What a nanobody needs to engage Meiotically up-regulated protein 113

A histidine, the only aromatic residue in a site rich in arginine and lysine, sits in a loop of our target, Meiotically up-regulated protein 113 from an unclassified Caudoviricetes virus. Every structure and outcome here is a computer prediction, with no laboratory measurement behind it.

Target, possibly a single domain: MNEQRLYLMENSAQLRKIGVAKNPLTRKRQLELASGQRIKILKCWETVGVKALEVERSLHVQYARRRLQGEWFAYIGIPEIEMLSGYDLIECNHDGSIRRRT

Starting nanobody: DVQLVESGGGLVQPGGSLRLSCAYSGSISNIVYIDWYRQAPGKERELVAGINLRIKDPADSTNYADSVKGRFTISRDSAKNTVYLQMNSLKPEDTAVYYCNAERVDGTTEDDYWGQGTQVTVSS

Numbering is sequential along each chain, rather than by an antibody scheme. The nanobody's CDR1 loop and framework meet a target helix, while CDR3 reaches from that helix to nearby strands and loops. Every substitution is in the nanobody, and each candidate is compared with the working design, the best so far.

1. What happens with asparagine in place of Gly50 in CDR2 and aspartate in place of Gly107 in CDR3? Result: Predicted binding is greatly reduced. Gly50 grazes target Arg29, and Gly107 makes a backbone-to-backbone hydrogen bond with target His94. The candidate has no reliable placement, perhaps because a side chain crowds one of these spots.

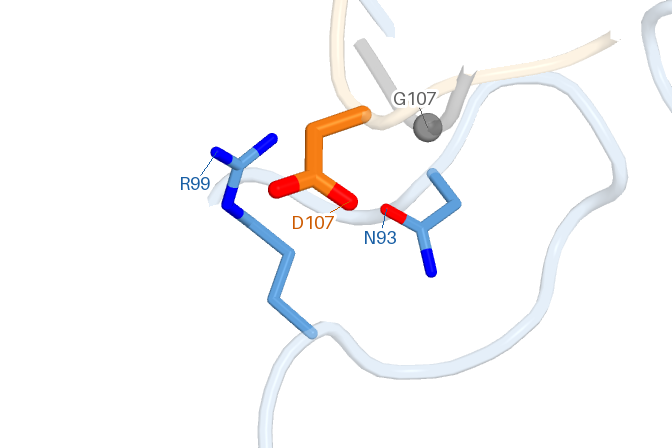
Aspartate in place of Gly107 near target Asn93 and Arg99, with old side chains gray, new ones orange and target residues blue. Throughout, dashed lines are the polar contacts of just the one model drawn; the text follows the consensus of the predictions, so the two can differ.

2. How about serine in place of Tyr33 in CDR1, with tryptophan in place of Gly50? Result: The pair is predicted to be very harmful. Tyr33 rests against target Arg29, and serine offers far less surface, while tryptophan demands much more room. With the pose now uncertain, either could be responsible.

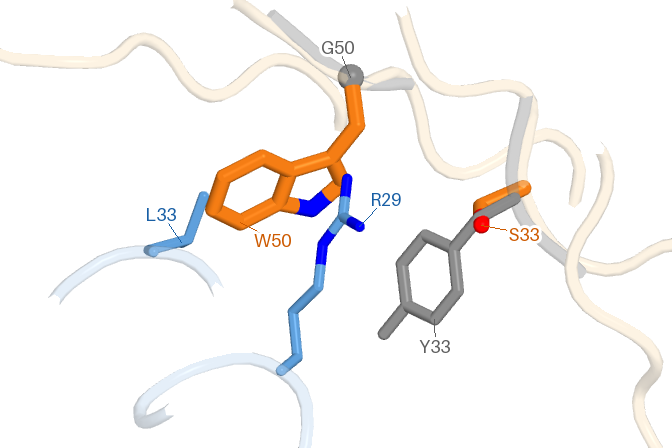
Ser33 and Trp50, overlaid on the earlier pose, near target Arg29 and Leu33.

3. Does arginine in place of Gly50 help, alongside valine in place of Thr108 in CDR3? Result: Predicted binding falls steeply. Thr108 lies against target Glu91 and Arg99. No dependable pose emerges, though a positive charge beside target Arg29 is a plausible liability.

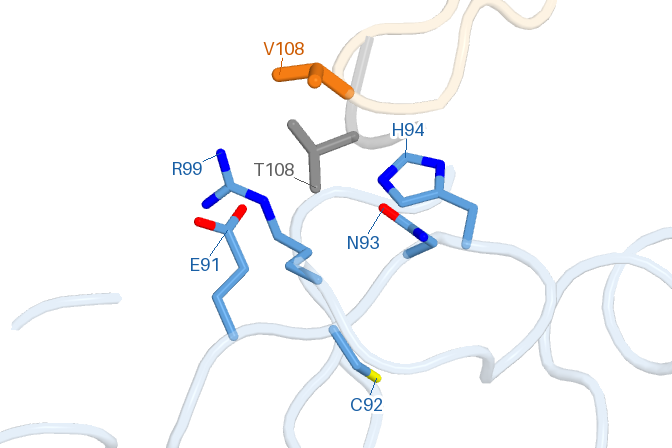
Val108, overlaid on the earlier pose, near target Glu91, His94 and Arg99.

4. What if CDR3 takes methionine in place of Glu110 and phenylalanine in place of Asp111? Result: Predicted binding is much reduced, leaving the complex ill defined. Asp111 has no lasting contact, but Glu110 forms a salt bridge with target Lys28 and hydrogen bonds with target His94 and the Ile41 backbone. Methionine cannot reproduce that network.

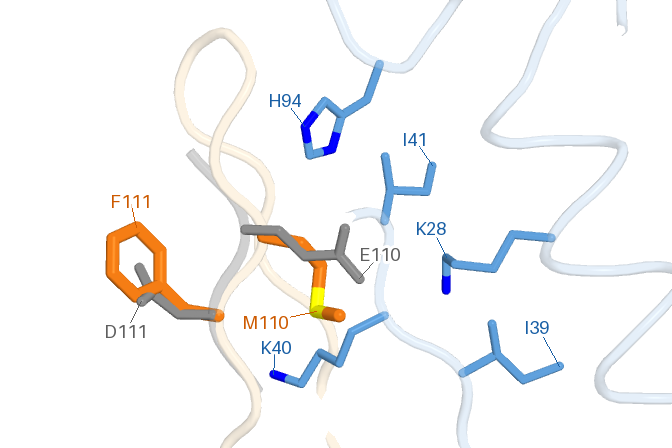
Met110 and Phe111, overlaid on the earlier pose, near target Lys28, Ile41 and His94.

5. Is phenylalanine in place of Tyr33 useful, together with tyrosine in place of Thr109 in CDR3? Result: These are predicted to be strongly harmful. Phenylalanine keeps the ring that meets target Arg29, and Thr109 has no regular partner, so the contacts do not explain why the pose becomes unreliable.

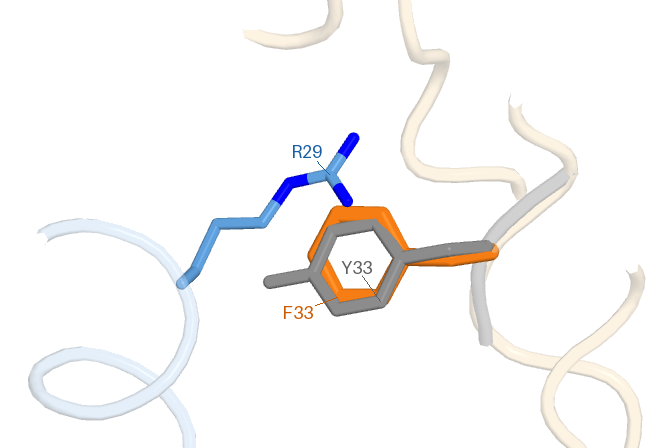
Phe33, overlaid on the earlier pose, beside target Arg29.

6. What of tryptophan in place of Tyr33 and glutamate in place of Asp112 in CDR3? Result: Predicted binding drops sharply, and the nanobody cannot be placed with confidence. Both substitutions keep their chemical character but add size, which may disturb the contact with target Arg29 or Asp112's salt bridge to target Lys40.

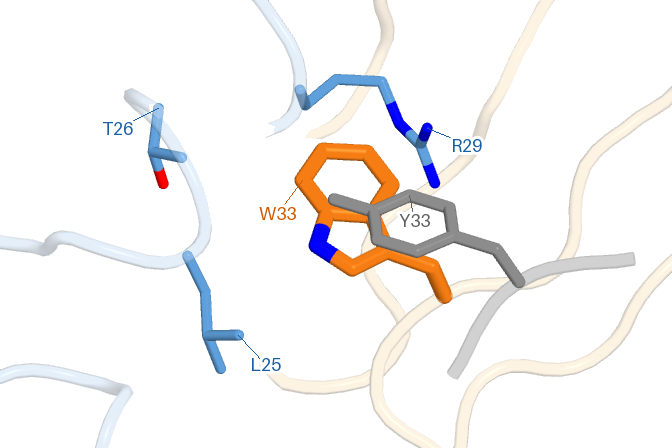
Tryptophan in place of Tyr33 near target Leu25, Thr26 and Arg29.

7. How does phenylalanine in place of Tyr33 fare with glycine in place of Val105 in CDR3? Result: A large reduction in binding is predicted, with no settled pose. Val105 leans on target Leu25, and glycine removes that hydrophobic surface and may loosen the loop. Neither substitution is tested alone.

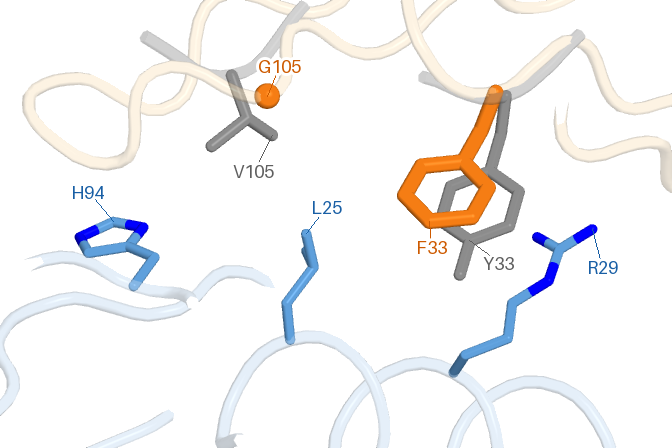
Phe33 and Gly105, overlaid on the earlier pose, near target Leu25, Arg29 and His94.

8. What follows from valine in place of Thr108 and asparagine in place of Asp112? Result: Predicted binding is reduced. Val108 keeps threonine's contacts and adds packing and a backbone hydrogen bond with target His94. Neutral Asn112 touches target Arg38 but loses the salt bridge to target Lys40, the likelier cost. Since a pose survives with Val108, Arg50 looks the stronger suspect in candidate 3.

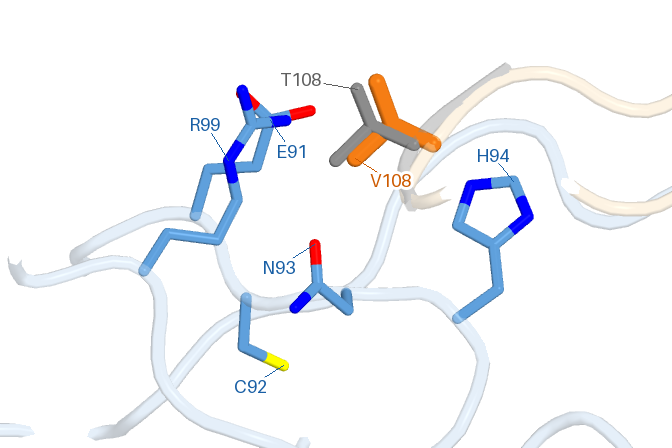
Valine in place of Thr108 near target Glu91, His94 and Arg99.

9. What do alanine in place of Thr108 and tyrosine in place of Glu110 bring? Result: The combination is predicted to be severely harmful, and its placement is uncertain. Alanine offers less surface to target Glu91 and Arg99, while tyrosine has no charge to pair with target Lys28.

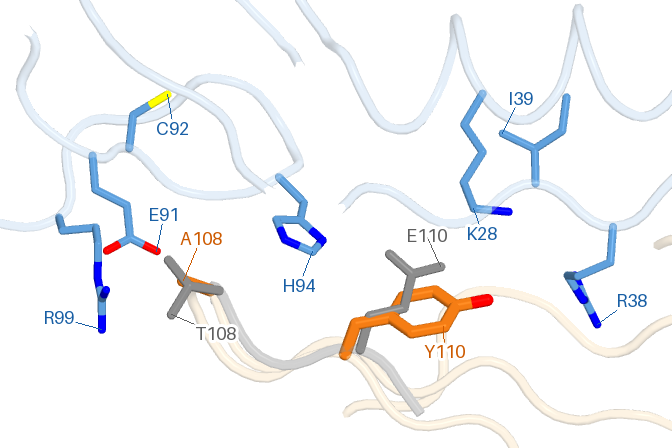
Ala108 and Tyr110 near target Lys28, Glu91, His94 and Arg99.

10. Can the nanobody use tyrosine in place of Asp35 in CDR1 and leucine in place of Gly107? Result: Predicted binding is far weaker, without a trustworthy pose. Removing Asp35 ends a like-charge approach to target Glu32 but sacrifices a salt bridge with target Arg29. Leucine may also disturb the backbone bond to target His94.

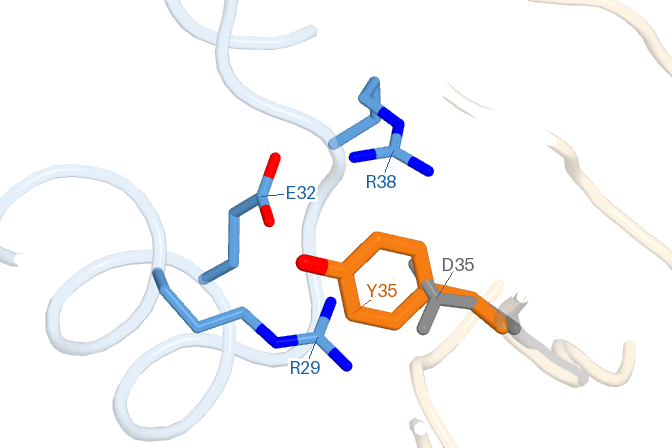
Tyr35, overlaid on the earlier pose, near target Arg29, Glu32 and Arg38.

11. Does aspartate in place of Asn52 in CDR2 matter? Result: Predicted binding is improved, and this becomes the working design. Neither residue holds a consistent target contact, although nanobody Glu110 now also presses against target His94. Added negative charge may suit this basic surface from a distance.

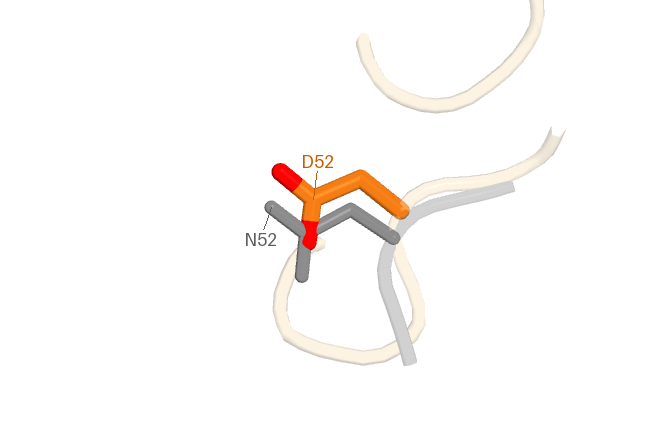
Aspartate in place of Asn52, with no target residue near enough to draw.

12. What about tyrosine in place of Leu53 and threonine in place of Arg54, both in CDR2? Result: The pair is predicted to be helpful and joins the working design. Arg54 only brushes target Leu25, and neither new residue has a steady partner. Elsewhere, Tyr33 gains packing on target Leu25 and a hydrogen bond to its backbone, and Asp112 gains a salt bridge with target Arg38, while Glu110 loses its bridge to target Lys28. The benefit seems indirect, perhaps from shedding a positive charge.

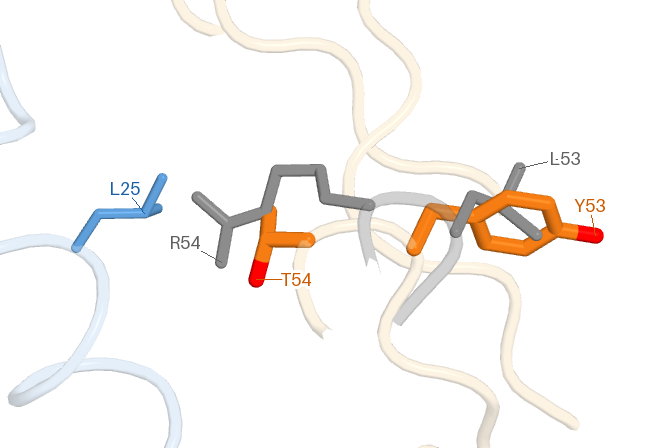
Tyr53 and Thr54 shown with target Leu25.

13. How do threonine in place of Asp52 and alanine in place of Thr108 compare? Result: Predicted binding is greatly reduced. Asp52 by now skims target Arg29; Thr52 hydrogen-bonds to it but carries no charge. Ala108 keeps target His94 and Arg99 but loses target Glu91, and Tyr33 stops packing against target Leu25. These losses apparently outweigh both the new bond and Glu110's restored bridge to target Lys28.

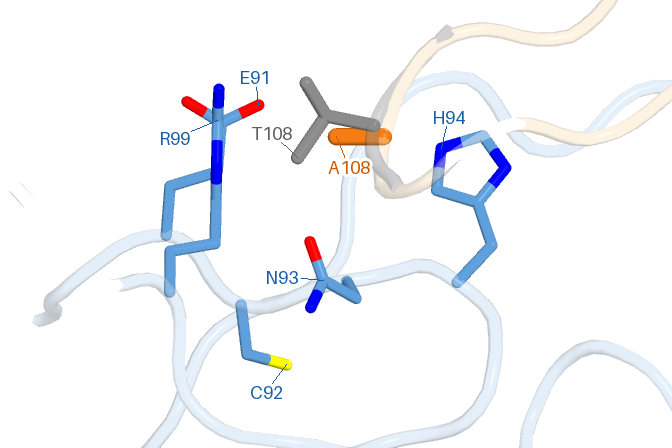
Alanine in place of Thr108 near target Glu91, His94 and Arg99.

14. What comes of tyrosine in place of Asp35 with histidine in place of Glu110? Result: They are predicted to be very harmful, leaving the binding mode unresolved. Asp35 now bridges target Arg29 and Arg38, and Glu110 bonds to target Ile41 and His94. Removing both acids probably strips away two anchors.

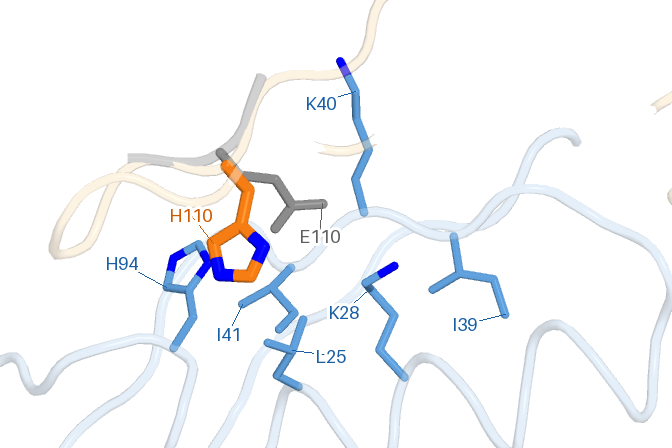
His110, overlaid on the earlier pose, near target Lys28, Ile41 and His94.

15. Do glutamate in place of Gly107 and proline in place of Glu110 suit CDR3? Result: Predicted binding is reduced. Glu107 loses the backbone bond to target His94. Pro110 nestles against target Leu25 and His94 but lacks glutamate's hydrogen bonds, and Tyr33 lets go of target Leu25. New packing by Thr108 and Trp114 does not appear to compensate.

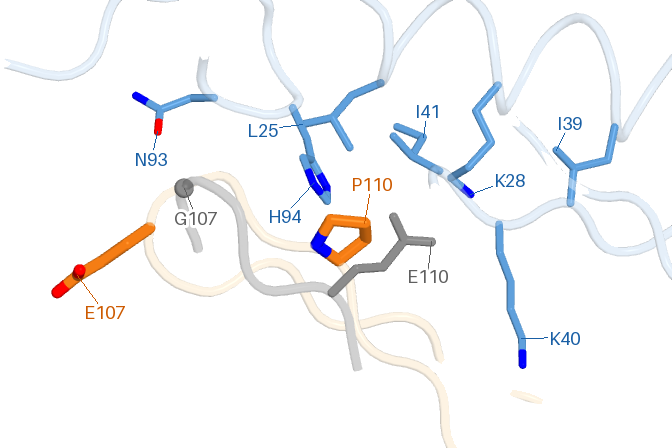
Glu107 and Pro110 near target Leu25, Ile41 and His94.

16. What happens with phenylalanine in place of Tyr33 and histidine in place of Glu103 in CDR3? Result: Binding is predicted to improve, and both enter the working design. Phe33 gives up the hydroxyl's hydrogen bond but still covers target Leu25 and Arg29. Glu103 bridges target Lys28 and Arg38 but sits near the like charge of target Glu32. His103 instead lies against both basic residues and hydrogen-bonds to Lys28, which also regains its bridge with nanobody Glu110. Relief of repulsion may contribute, but the credit cannot be divided.

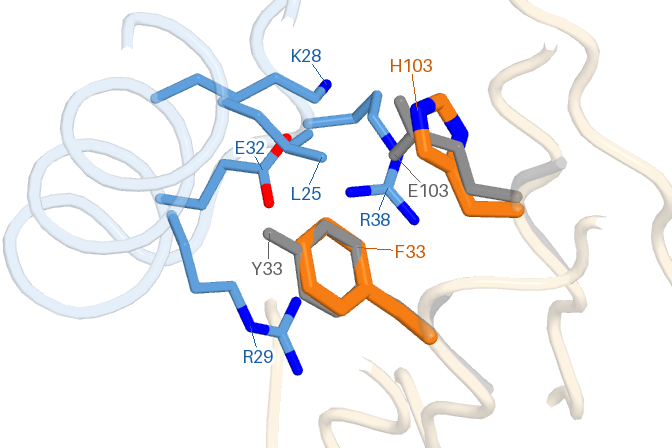
Phe33 and His103 near target Leu25, Lys28, Arg29, Glu32 and Arg38.

17. What does leucine in place of Phe33 do? Result: This single substitution is predicted to be highly harmful. Leu33 still meets target Arg29 but no longer reaches target Leu25, and Glu110 loses its bridge to target Lys28. A flat ring seems better able to span this part of the helix.

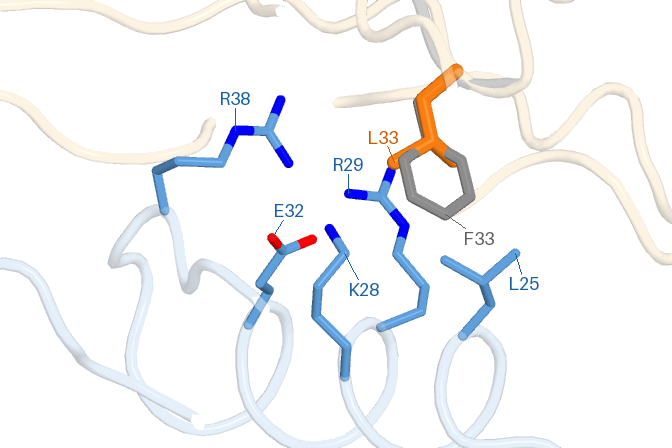
Leucine in place of Phe33 near target Leu25, Lys28 and Arg29.

The best design is candidate 16, carrying Phe33, Asp52, Tyr53, Thr54 and His103. Its modelled interface is confident, and its predicted binding is greatly improved over the start.

Final nanobody: DVQLVESGGGLVQPGGSLRLSCAYSGSISNIVFIDWYRQAPGKERELVAGIDYTIKDPADSTNYADSVKGRFTISRDSAKNTVYLQMNSLKPEDTAVYYCNAHRVDGTTEDDYWGQGTQVTVSS

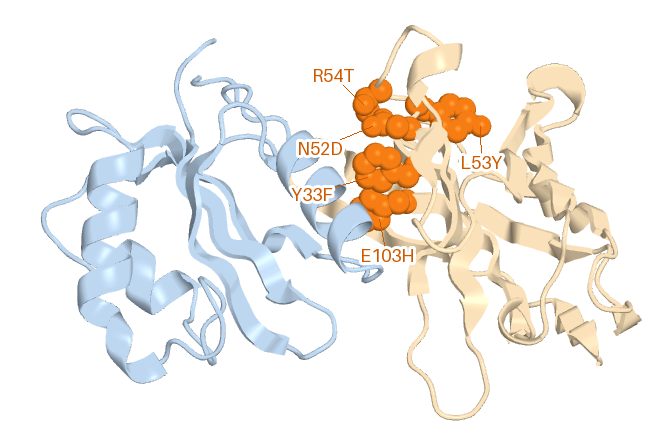
The final complex, with the target pale blue, the nanobody pale orange and substituted side chains as orange spheres.

What does this target want from a binder? The predictions favor acids facing its basic residues: Asp35 for target Arg29 and Arg38, Glu110 for target Lys28 and the Ile41 backbone, and Asp112 for target Arg38. They favor a phenyl ring at nanobody position 33 across target Leu25 and Arg29, paired with histidine at 103, near target Glu32. Gly107 and Thr108 hold the target's His94 loop, while framework Leu47 and Asn63, never varied, cover target Leu33. In CDR2, the predictions favor Asp52 and the Tyr53–Thr54 pair, probably for indirect reasons.

They argue against leucine at nanobody position 33. They also discourage side chains at Gly50 or Gly107, shrinking Thr108, and removing the acids at 35, 110 or 112, though those warnings rest only on paired substitutions.